# A helical minibinder against a Streptosporangiales vWA domain

The binder covered a patch of a vWA domain-containing protein from Streptosporangiales, formed by two helical stretches and their neighbouring loops. The surface mixed exposed glycine backbone and a few hydrophobic side chains with polar and charged groups.

Target sequence: MQPDYESEYDERAGQGDGGTVAGLPTYLVLDSSGSMKPFEALLNKTLTEVVDTVYASPKVSDFIRLSIVSFNTSPHLILPMIDIAELTGLPEVTCGGMTSYGAMFELLRERIEQDIADLSAKGVRAYRPVVFLLTDGIPSDGGTWLSSYQALRDPGWRPRPDIISYGFGDASDTVLEKVSTLAAYIAKTGNEEQNKTALSEALKSVLNSLVASAEAQQIQVPQHVEGYTSVPLVYVD

Starting binder: MTLKEEEKRLKDKIATIKEILEDLAVLIKEARDNGDDELAAEFKEEYEFFKEKLKVTKKELKEVEEEIADDDDDDDDDD

Predicted structure:
């Protein structure tokens, strides 16, 4: 049986009469722990390409409201969701440290709350936010992150995000199965070259999803990711 | 990926799930102590999810360890 994951896209956060512009709040969340250090240059080069592609097309940038977060021992807001025309400098990720999920989820809840309010003040009708999570490891904070995750996904919290995950290296398919709401992908990689390929393919998949989502004016979940296997999500309804 | 590498992966996965279950037990107790029975029930559902995954993963590990034992017996061939 194939679950139906058509999500509710039109969360009305505030709009005036006529002329309302829709936007998809989008959070690219990147593991930047110590195991990612060998790929730091590749990660930053590819992030630059993603940002440049989104901003080069008004059709994409008018719909995709992009923010980038990295996380290691602590979360880092790399690209805030602000006026795209005022972007000054390229996102930069520095790799090192641990893989703390709990603080990352806390930051996401904080940022989503603020960003939805800011979009509403600009007259943008925000769709349900989407998180793209890329990770090569397991949580370093055991199970304590589940408290922050429950707060992020609280059914009573209107802007609770949908989550699409990509895991490679030491990433846990069980954790990603739990965290993800729309899709989860796992690549079982065992060396540096396989990890580089997996990272590159995940970011290409994200970019393709963003472009397709802007074309469709609604989230387009990746169907296939080269080198990854889809993790069945058993939590239906 | 070799059987030995798969064995290590499954052992690491089991250790991760056990740590999650320990922290969930604390979260359940804290929610109950705060009188938040609805939150405690939500963490109990998470606990049952990871408990089932632990059971499945332990079964997978046992199967891999049996396969390793069969390969070791077959390595006694002489040419």
């Amino acid at each position: 049986m194939q679950p139906d994951y058509e999500s509710e896209y039109d969360e009305r956060a505030g709009q005036g009469d006529g002329g309302t512009v829709a936007g998809l709040p989008t959070y690219l969340v990147l593991d930047s722990s110590g195991s990612m250090k060998p790929f730091e240059a590749l990660l930053n080069k590819t992030l630059t390409e993603v940002v440049d592609t989104v901003y080069a097309s008004p059709k994409v940038s008018d719909f995709i409201r992009l923010s980038i977060v990295s996380f290691n021992t602590s979360p880092h807001l790399i690209l805030p969701m602000i006026d795209i025309a005022e972007l000054t400098g390229l996102p930069e990720v520095t790799c090192g440290g641990m893989t703390s999920y709990g603080a990352m989820f806390e930051l996401l809840r904080e940022r989503i709350e603020q960003d939805i309010a800011d979009l509403s003040a600009k007259g943008v009708r925000a769709y349900r936010p989407v998180v793209f999570l890329l990770t090569d490891g397991i949580p370093s904070d055991g199970g304590t992150w589940l408290s922050s995750y429950q707060a992020l996904r609280d059914p009573g919290w209107r802007p609770r995000p949908d989550i699409i995950s990509y895991g490679f290296g030491d990433a846990s398919d069980t954790v990603l199965e739990k965290v993800s709401t729309l899709a989860a992908y796992i690549a079982k990689t065992g060396n540096e070259e396989q990890n580089k390929t997996a990272l590159s393919e995940a970011l290409k998949s994200v970019l393709n999803s963003l472009v397709a989502s802007a074309e469709a004016q609604q989230i387009q979940v990746p169907q296939h990711v080269e080198g990854y296997t889809s993790v069945p999500l058993v939590y239906v309804d | 990926m070799t059987l030995k590498e798969e064995e290590k992966r499954l052992k690491d996965k089991i250790a991760t799930i056990k740590e999650i279950l320990e922290d969930l037990a604390v979260l359940i107790k804290e929610a109950r102590d705060n009188g938040d029975d609805e939150l405690a029930a939500e963490f109990k559902e998470e606990y049952e999810f990871f408990k089932e995954k632990l059971k499945v993963t332990k079964k997978e590990l046992k199967e891999v360890e049996e396969e390793i034992a069969d390969d070791d017996d077959d390595d006694d061939d002489d040419d």

The 79-residue binder met this patch with two helices, and residue numbers above 100 all belong to the target. The structures and binding effects described here came from computer prediction, not bench experiments. Each variant was built on, and compared with, the incumbent, meaning the best design up to that point.

## Helix 1 and the target's Asp170 loop

The first variant put arginine in place of Asp12 and glycine in place of Asp71, neither of which had a steady target contact. The pair was predicted to be helpful and became the incumbent. Arg12 just reached the target's Asp170, while Gly71 touched nothing consistently. Trading a negative charge for a positive one near that carboxylate was a plausible cause, though the replacements were never separated.

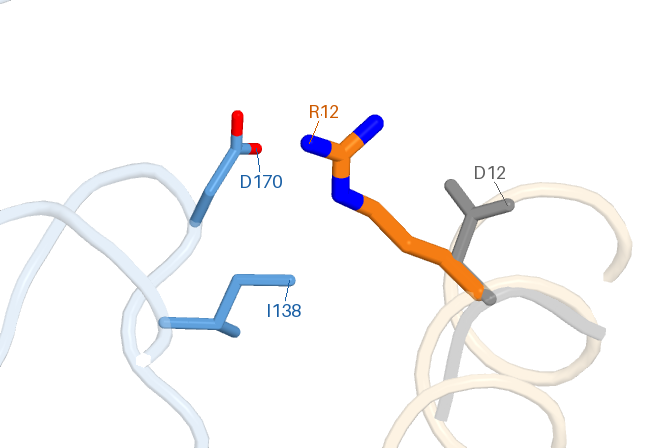
Arginine in place of Asp12 near the target's Ile138 and Asp170, with the old side chain gray, the new one orange and target residues blue. The close-ups each come from a single predicted structure, whose polar contacts are dashed; the text counts only contacts that most of the models share.

Next came isoleucine in place of Arg12, which grazed Asp170, and asparagine in place of Ile20, which rested on the target's Gly143. The predicted loss was large, and the binder could not be placed reliably. Glycine leaves a flat surface that suits close nonpolar packing, so a polar residue at 20 may have fitted poorly, but the lost charge at 12 could also have mattered.

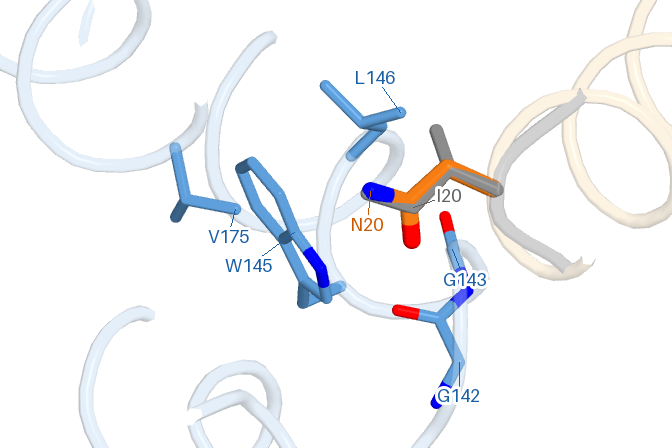
Asparagine in place of Ile20, overlaid on the earlier pose, near the target's Gly142, Gly143, Trp145, Leu146 and Val175.

## Along the target's Thr174 helix and out to Lys188

Arginine in place of Phe49 removed a helix 2 ring that lay against the target's Glu177, Lys178 and Val234. This variant ranked far worse, with no trustworthy pose. The ring had probably covered the hydrocarbon stems of the charged residues, a job less suited to arginine, which also brought positive charge toward Lys178.

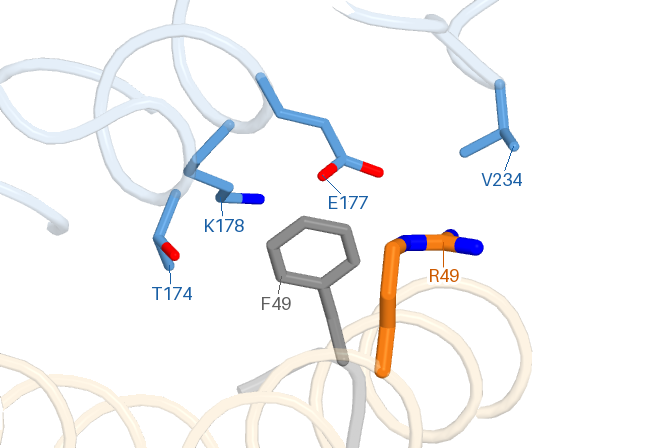
Arginine in place of Phe49, with the target's Thr174, Glu177, Lys178 and Val234.

On helix 1, methionine was tried in place of Arg9, whose positive charge sat close to the target's Lys188. It was predicted to be harmless but no improvement, so Arg9 stayed. Met9 made no lasting contact, and the apparent repulsion had presumably cost little.

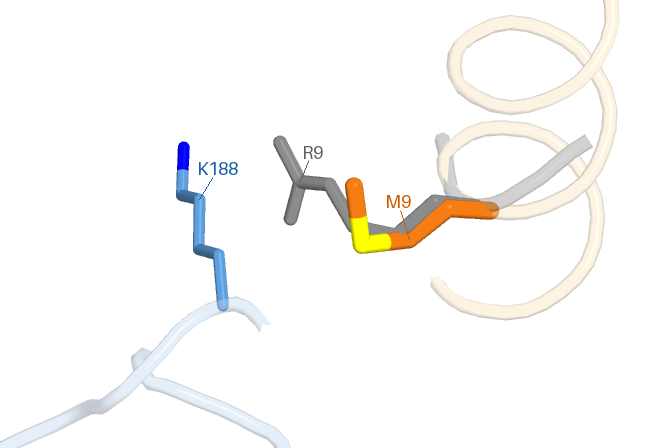
Methionine in place of Arg9, with the target's Lys188.

Valine went in place of both Thr16, which brushed the target's Ile138, and Ile17, which packed against Thr174. Predicted binding was essentially unchanged, and neither replacement was kept. Val16 settled against Ile138 and Arg9 against Lys188, while the shorter Val17 scarcely reached Thr174. These changes may have cancelled, or each may have mattered little.

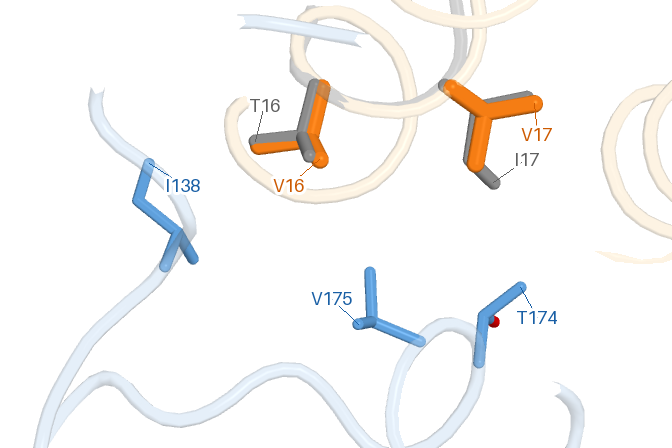
Valine in place of Thr16 and of Ile17, with the target's Ile138, Thr174 and Val175.

## The margins of the patch

Histidine in place of Arg12 was paired with glycine in place of Leu27. The arginine had light contact with Asp170, and the leucine with the target's Gly143, Leu146 and Ser147. The combination was predicted to be very harmful and gave no dependable pose. Histidine is shorter than arginine and mostly neutral, while glycine removes packing and tends to weaken helices, so either could have been responsible.

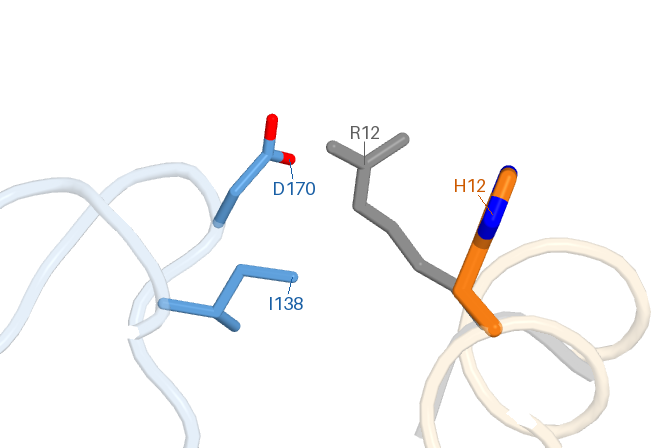
Histidine in place of Arg12, overlaid on the earlier pose, with the target's Ile138 and Asp170.

Another variant had glutamate in place of both Met1 and Lys53. Met1 skimmed the target's Lys188, while Lys53 lay against Thr174 and formed a salt bridge with Glu177. A large predicted loss followed, and the binder's position became uncertain. The charge reversal facing Glu177 was the likelier culprit, although it was not tested alone.

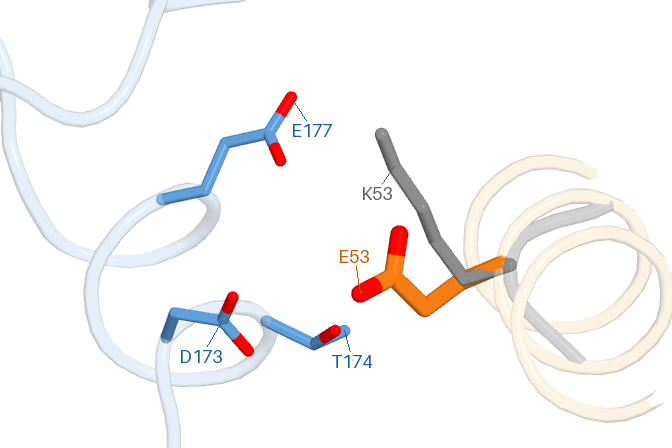
Glutamate in place of Lys53, overlaid on the earlier pose, with the target's Asp173, Thr174 and Glu177.

Glutamine was then tried in place of Met1 and Leu27, the light contacts with Lys188 and the Gly143 region respectively. The variant ranked much worse. Gln1 had no steady partner, and Gln27 formed a hydrogen bond to the backbone of Gly143. Such a bond may not repay the cost of stripping water from an amide, and Leu27 may have supported the binder's own fold, though the contacts did not settle this.

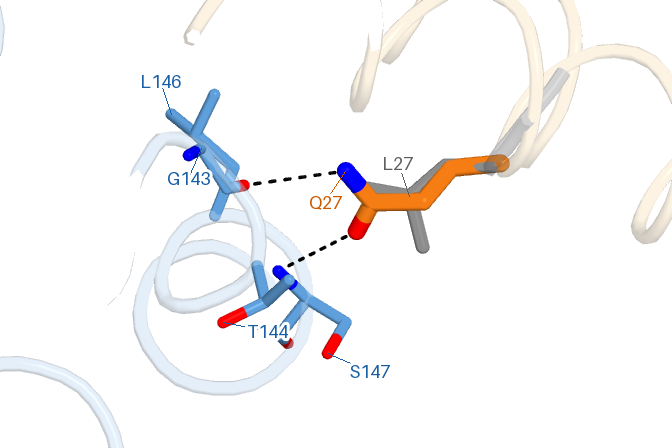
Glutamine in place of Leu27, with the target's Gly143, Thr144, Leu146 and Ser147.

## Across the target's Gly143 to Gln150 helix

Leucine in place of Phe43 changed the helix 2 residue lying over the target's Ser147 and Gln150. This alone was predicted to impair binding severely. Leu43 kept only a marginal contact with Gln150. Since leucine is also hydrophobic, the reach and flat face of the ring seemed to be what counted.

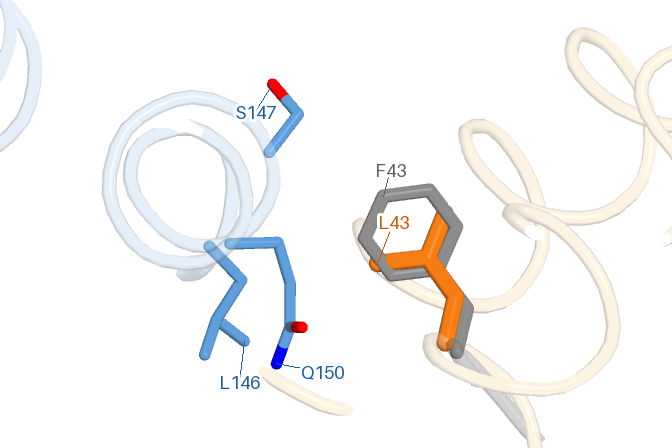
Leucine in place of Phe43, with the target's Leu146, Ser147 and Gln150.

Phenylalanine in place of Leu39, which grazed Gln150, came with glutamine in place of Glu46, which packed and formed a salt bridge with the target's Lys178. Together they were predicted to be strongly harmful. Phe39 found no steady contact. Gln46 still lay against Lys178 and hydrogen-bonded to Gln150, but a neutral amide cannot form a salt bridge, which may explain part of the loss.

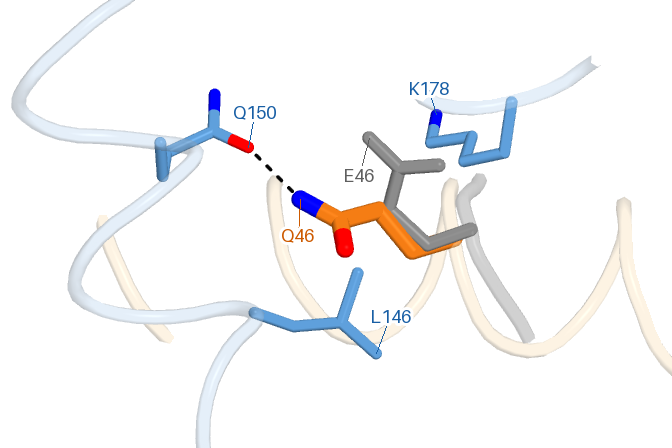
Glutamine in place of Glu46, with the target's Leu146, Gln150 and Lys178.

Back on helix 1, lysine went in place of Glu6, at the fringe of Lys188, and alanine in place of Asp23. That aspartate hydrogen-bonded to the Gly143 backbone and packed against Gly143 and Thr144. The result was a heavy predicted loss with no reliable pose. A carboxylate suits the exposed backbone amides at the start of a helix, so alanine probably removed an anchor, although Lys6 might also have repelled Lys188.

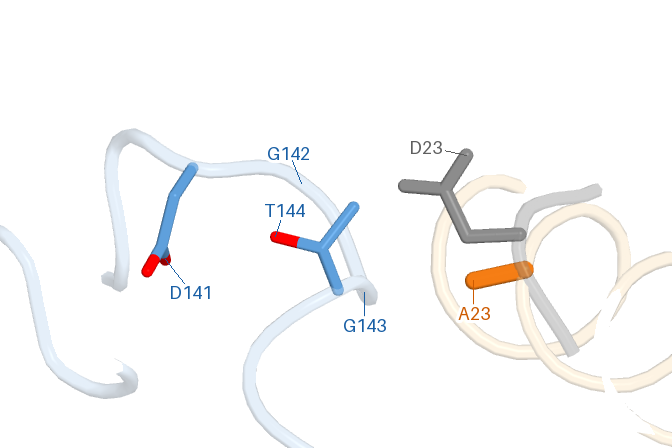
Alanine in place of Asp23, with the target's Asp141, Gly142, Gly143 and Thr144.

Valine in place of Ile20, which sat on Gly143, was combined with lysine in place of Leu39, at the edge of Gln150. This variant ranked worse and was dropped. Val20 still packed against Gly143, Lys39 had no consistent contact, and Thr16 gained packing with Ile138. Reduced nonpolar bulk at either position could have explained the decline.

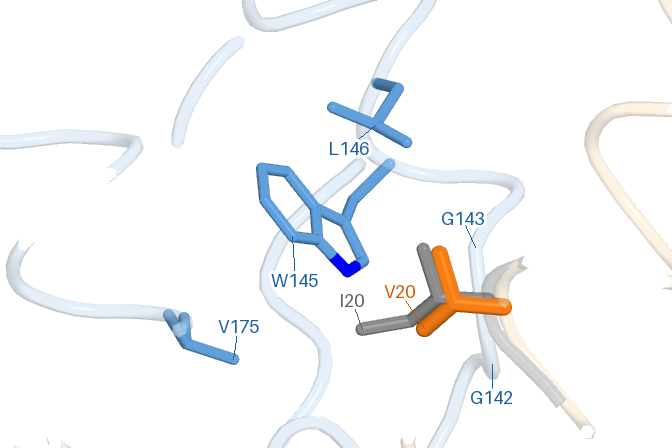
Valine in place of Ile20, with the target's Gly142, Gly143, Trp145, Leu146 and Val175.

## Around the target's Ser172 and Thr174

Histidine was tried in place of Lys13, which formed a salt bridge with the target's Asp173. It was predicted to improve binding and joined the incumbent. His13 hydrogen-bonded to the backbone of Asp170 and packed against Ser172, while Glu19 lost its packing on Gly142. A compact ring fitted against the loop was apparently worth more than a flexible lysine's ion pair.

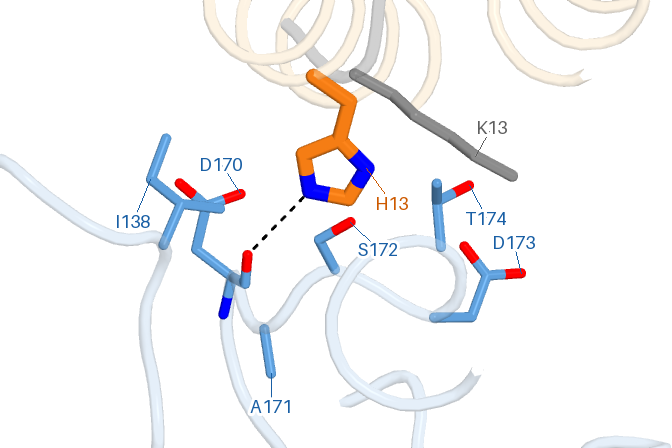
Histidine in place of Lys13, with the target's Ile138 and Asp170 through Thr174.

The next variant had glutamine in place of Phe43, the ring over Ser147 and Gln150, and glutamate in place of Lys53, the partner of Thr174 and Glu177. It ranked far worse, and the binder shifted. Gln43 hydrogen-bonded to the Gly142 backbone and Glu53 to Ser172. Met1 reached Thr189 and His13 rearranged its contacts, while Ile17 left Thr174 and Arg12 lost the salt bridge it had by then formed with Asp170. The new bonds seemingly could not compensate for the lost ring and charge pairing.

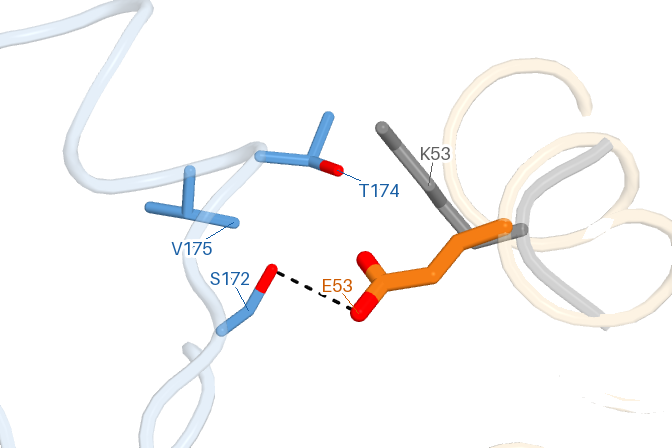
Glutamate in place of Lys53, with the old binder overlaid on the new pose, near the target's Ser172, Thr174 and Val175.

Phenylalanine in place of Thr16, which now packed against Ile138, accompanied tyrosine in place of Phe50, which touched the target's Leu146, Thr174 and Lys178. The predicted loss was large. Phe16 spread across Ile138, Pro139 and Val175, but Tyr50 kept only Thr174. Ile20 moved from Gly143 to Trp145, Leu27 met Leu146 and His13 gained a hydrogen bond to Asp170, while Ile17 lost Thr174 and Asp23 lost Thr144. The bulk at 16 or the hydroxyl at 50 may have disturbed a close fit.

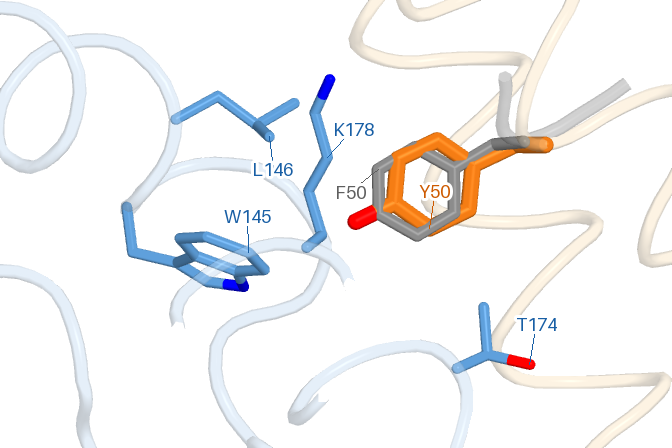
Tyrosine in place of Phe50, with the target's Trp145, Leu146, Thr174 and Lys178.

## Near the target's Lys178, Gln150 and Gly142

Aspartate went in place of both Glu45, which had no steady contact, and Glu46, the partner of Lys178. The pair brought a predicted gain and was carried forward. Asp45 remained out of contact, and Asp46 kept the salt bridge without the packing. A shorter side chain may have held the ion pair with less loss of flexibility, but neither replacement was isolated.

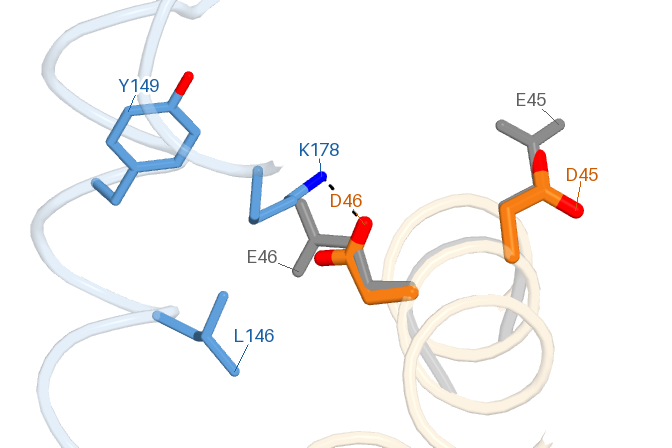
Aspartate in place of Glu46 and of Glu45, with the target's Leu146, Tyr149 and Lys178.

Alanine in place of Ile17, which lay against Thr174, was tested with methionine in place of Glu42, which just reached Gln150. The variant ranked about level with the incumbent and was not adopted. Ala17 lost contact, but Met42 packed against Gln150 and Phe49 picked up Thr174, possibly making up the difference.

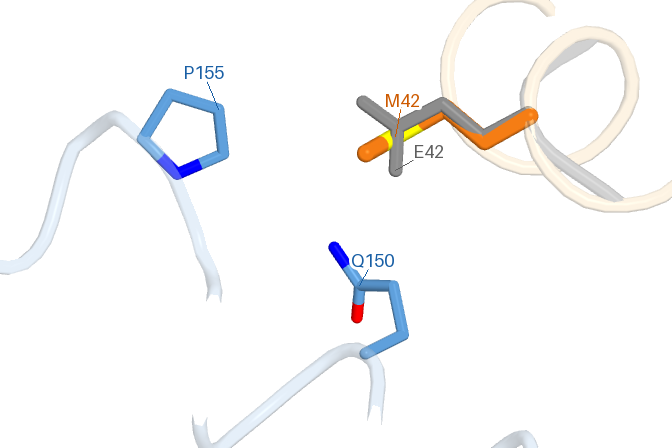
Methionine in place of Glu42, with the target's Gln150 and Pro155.

Valine in place of Glu19 altered a residue that only skimmed the target's Gly142 and Gly143. It was predicted to be neutral, and Glu19 stayed. Val19 did pack against Gly142, suggesting that extra contact at this edge was worth little.

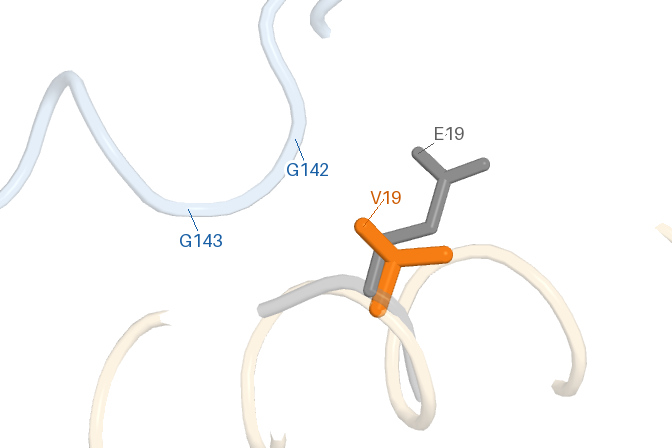
Valine in place of Glu19, with the target's Gly142 and Gly143.

## What the target wanted from a binder

The best design carried Arg12, His13, Asp45, Asp46 and Gly71. It ranked far better than the start, and its interface was predicted with confidence.

Final binder: MTLKEEEKRLKRHIATIKEILEDLAVLIKEARDNGDDELAAEFKDDYEFFKEKLKVTKKELKEVEEEIADGDDDDDDDD

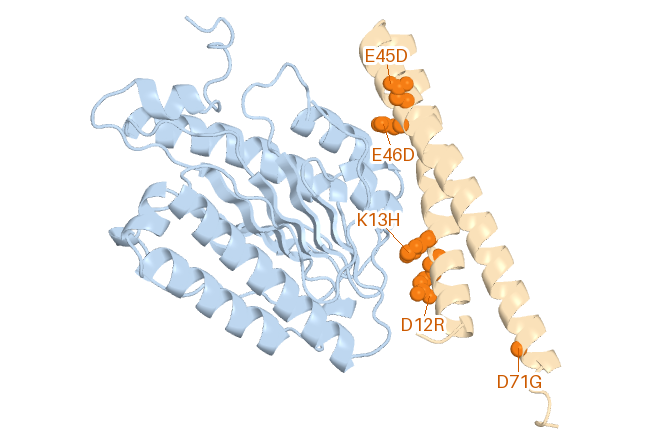
The final complex, with the target pale blue, the binder pale orange and side chains that differ from the start as orange spheres.

The predictions favored a nonpolar centre, with phenylalanines at binder positions 43, 49 and 50 covering the target's Leu146, Ser147, Gln150, Thr174, Glu177 and Lys178. The evidence was cleanest for Phe43 and Phe49, each replaced alone. Ile20 on Gly143 and Leu24 on Leu146 completed the packing, though Leu24 was never varied.

Around that centre, the predictions favored His13 against the Asp170 backbone and Ser172. With support only from paired replacements, they also favored Asp23 at the Gly143 backbone and complementary charges: Arg12 for Asp170, Asp46 for Lys178 and Lys53 for Glu177. Positions 9 and 19 tolerated the nonpolar residues tried, and variants with a smaller residue at 17 held level.

The changes to avoid, by these predictions, were shrinking the central rings or making them polar, removing or reversing the paired charges, and giving up nonpolar side chains such as Leu27 merely to gain a hydrogen bond.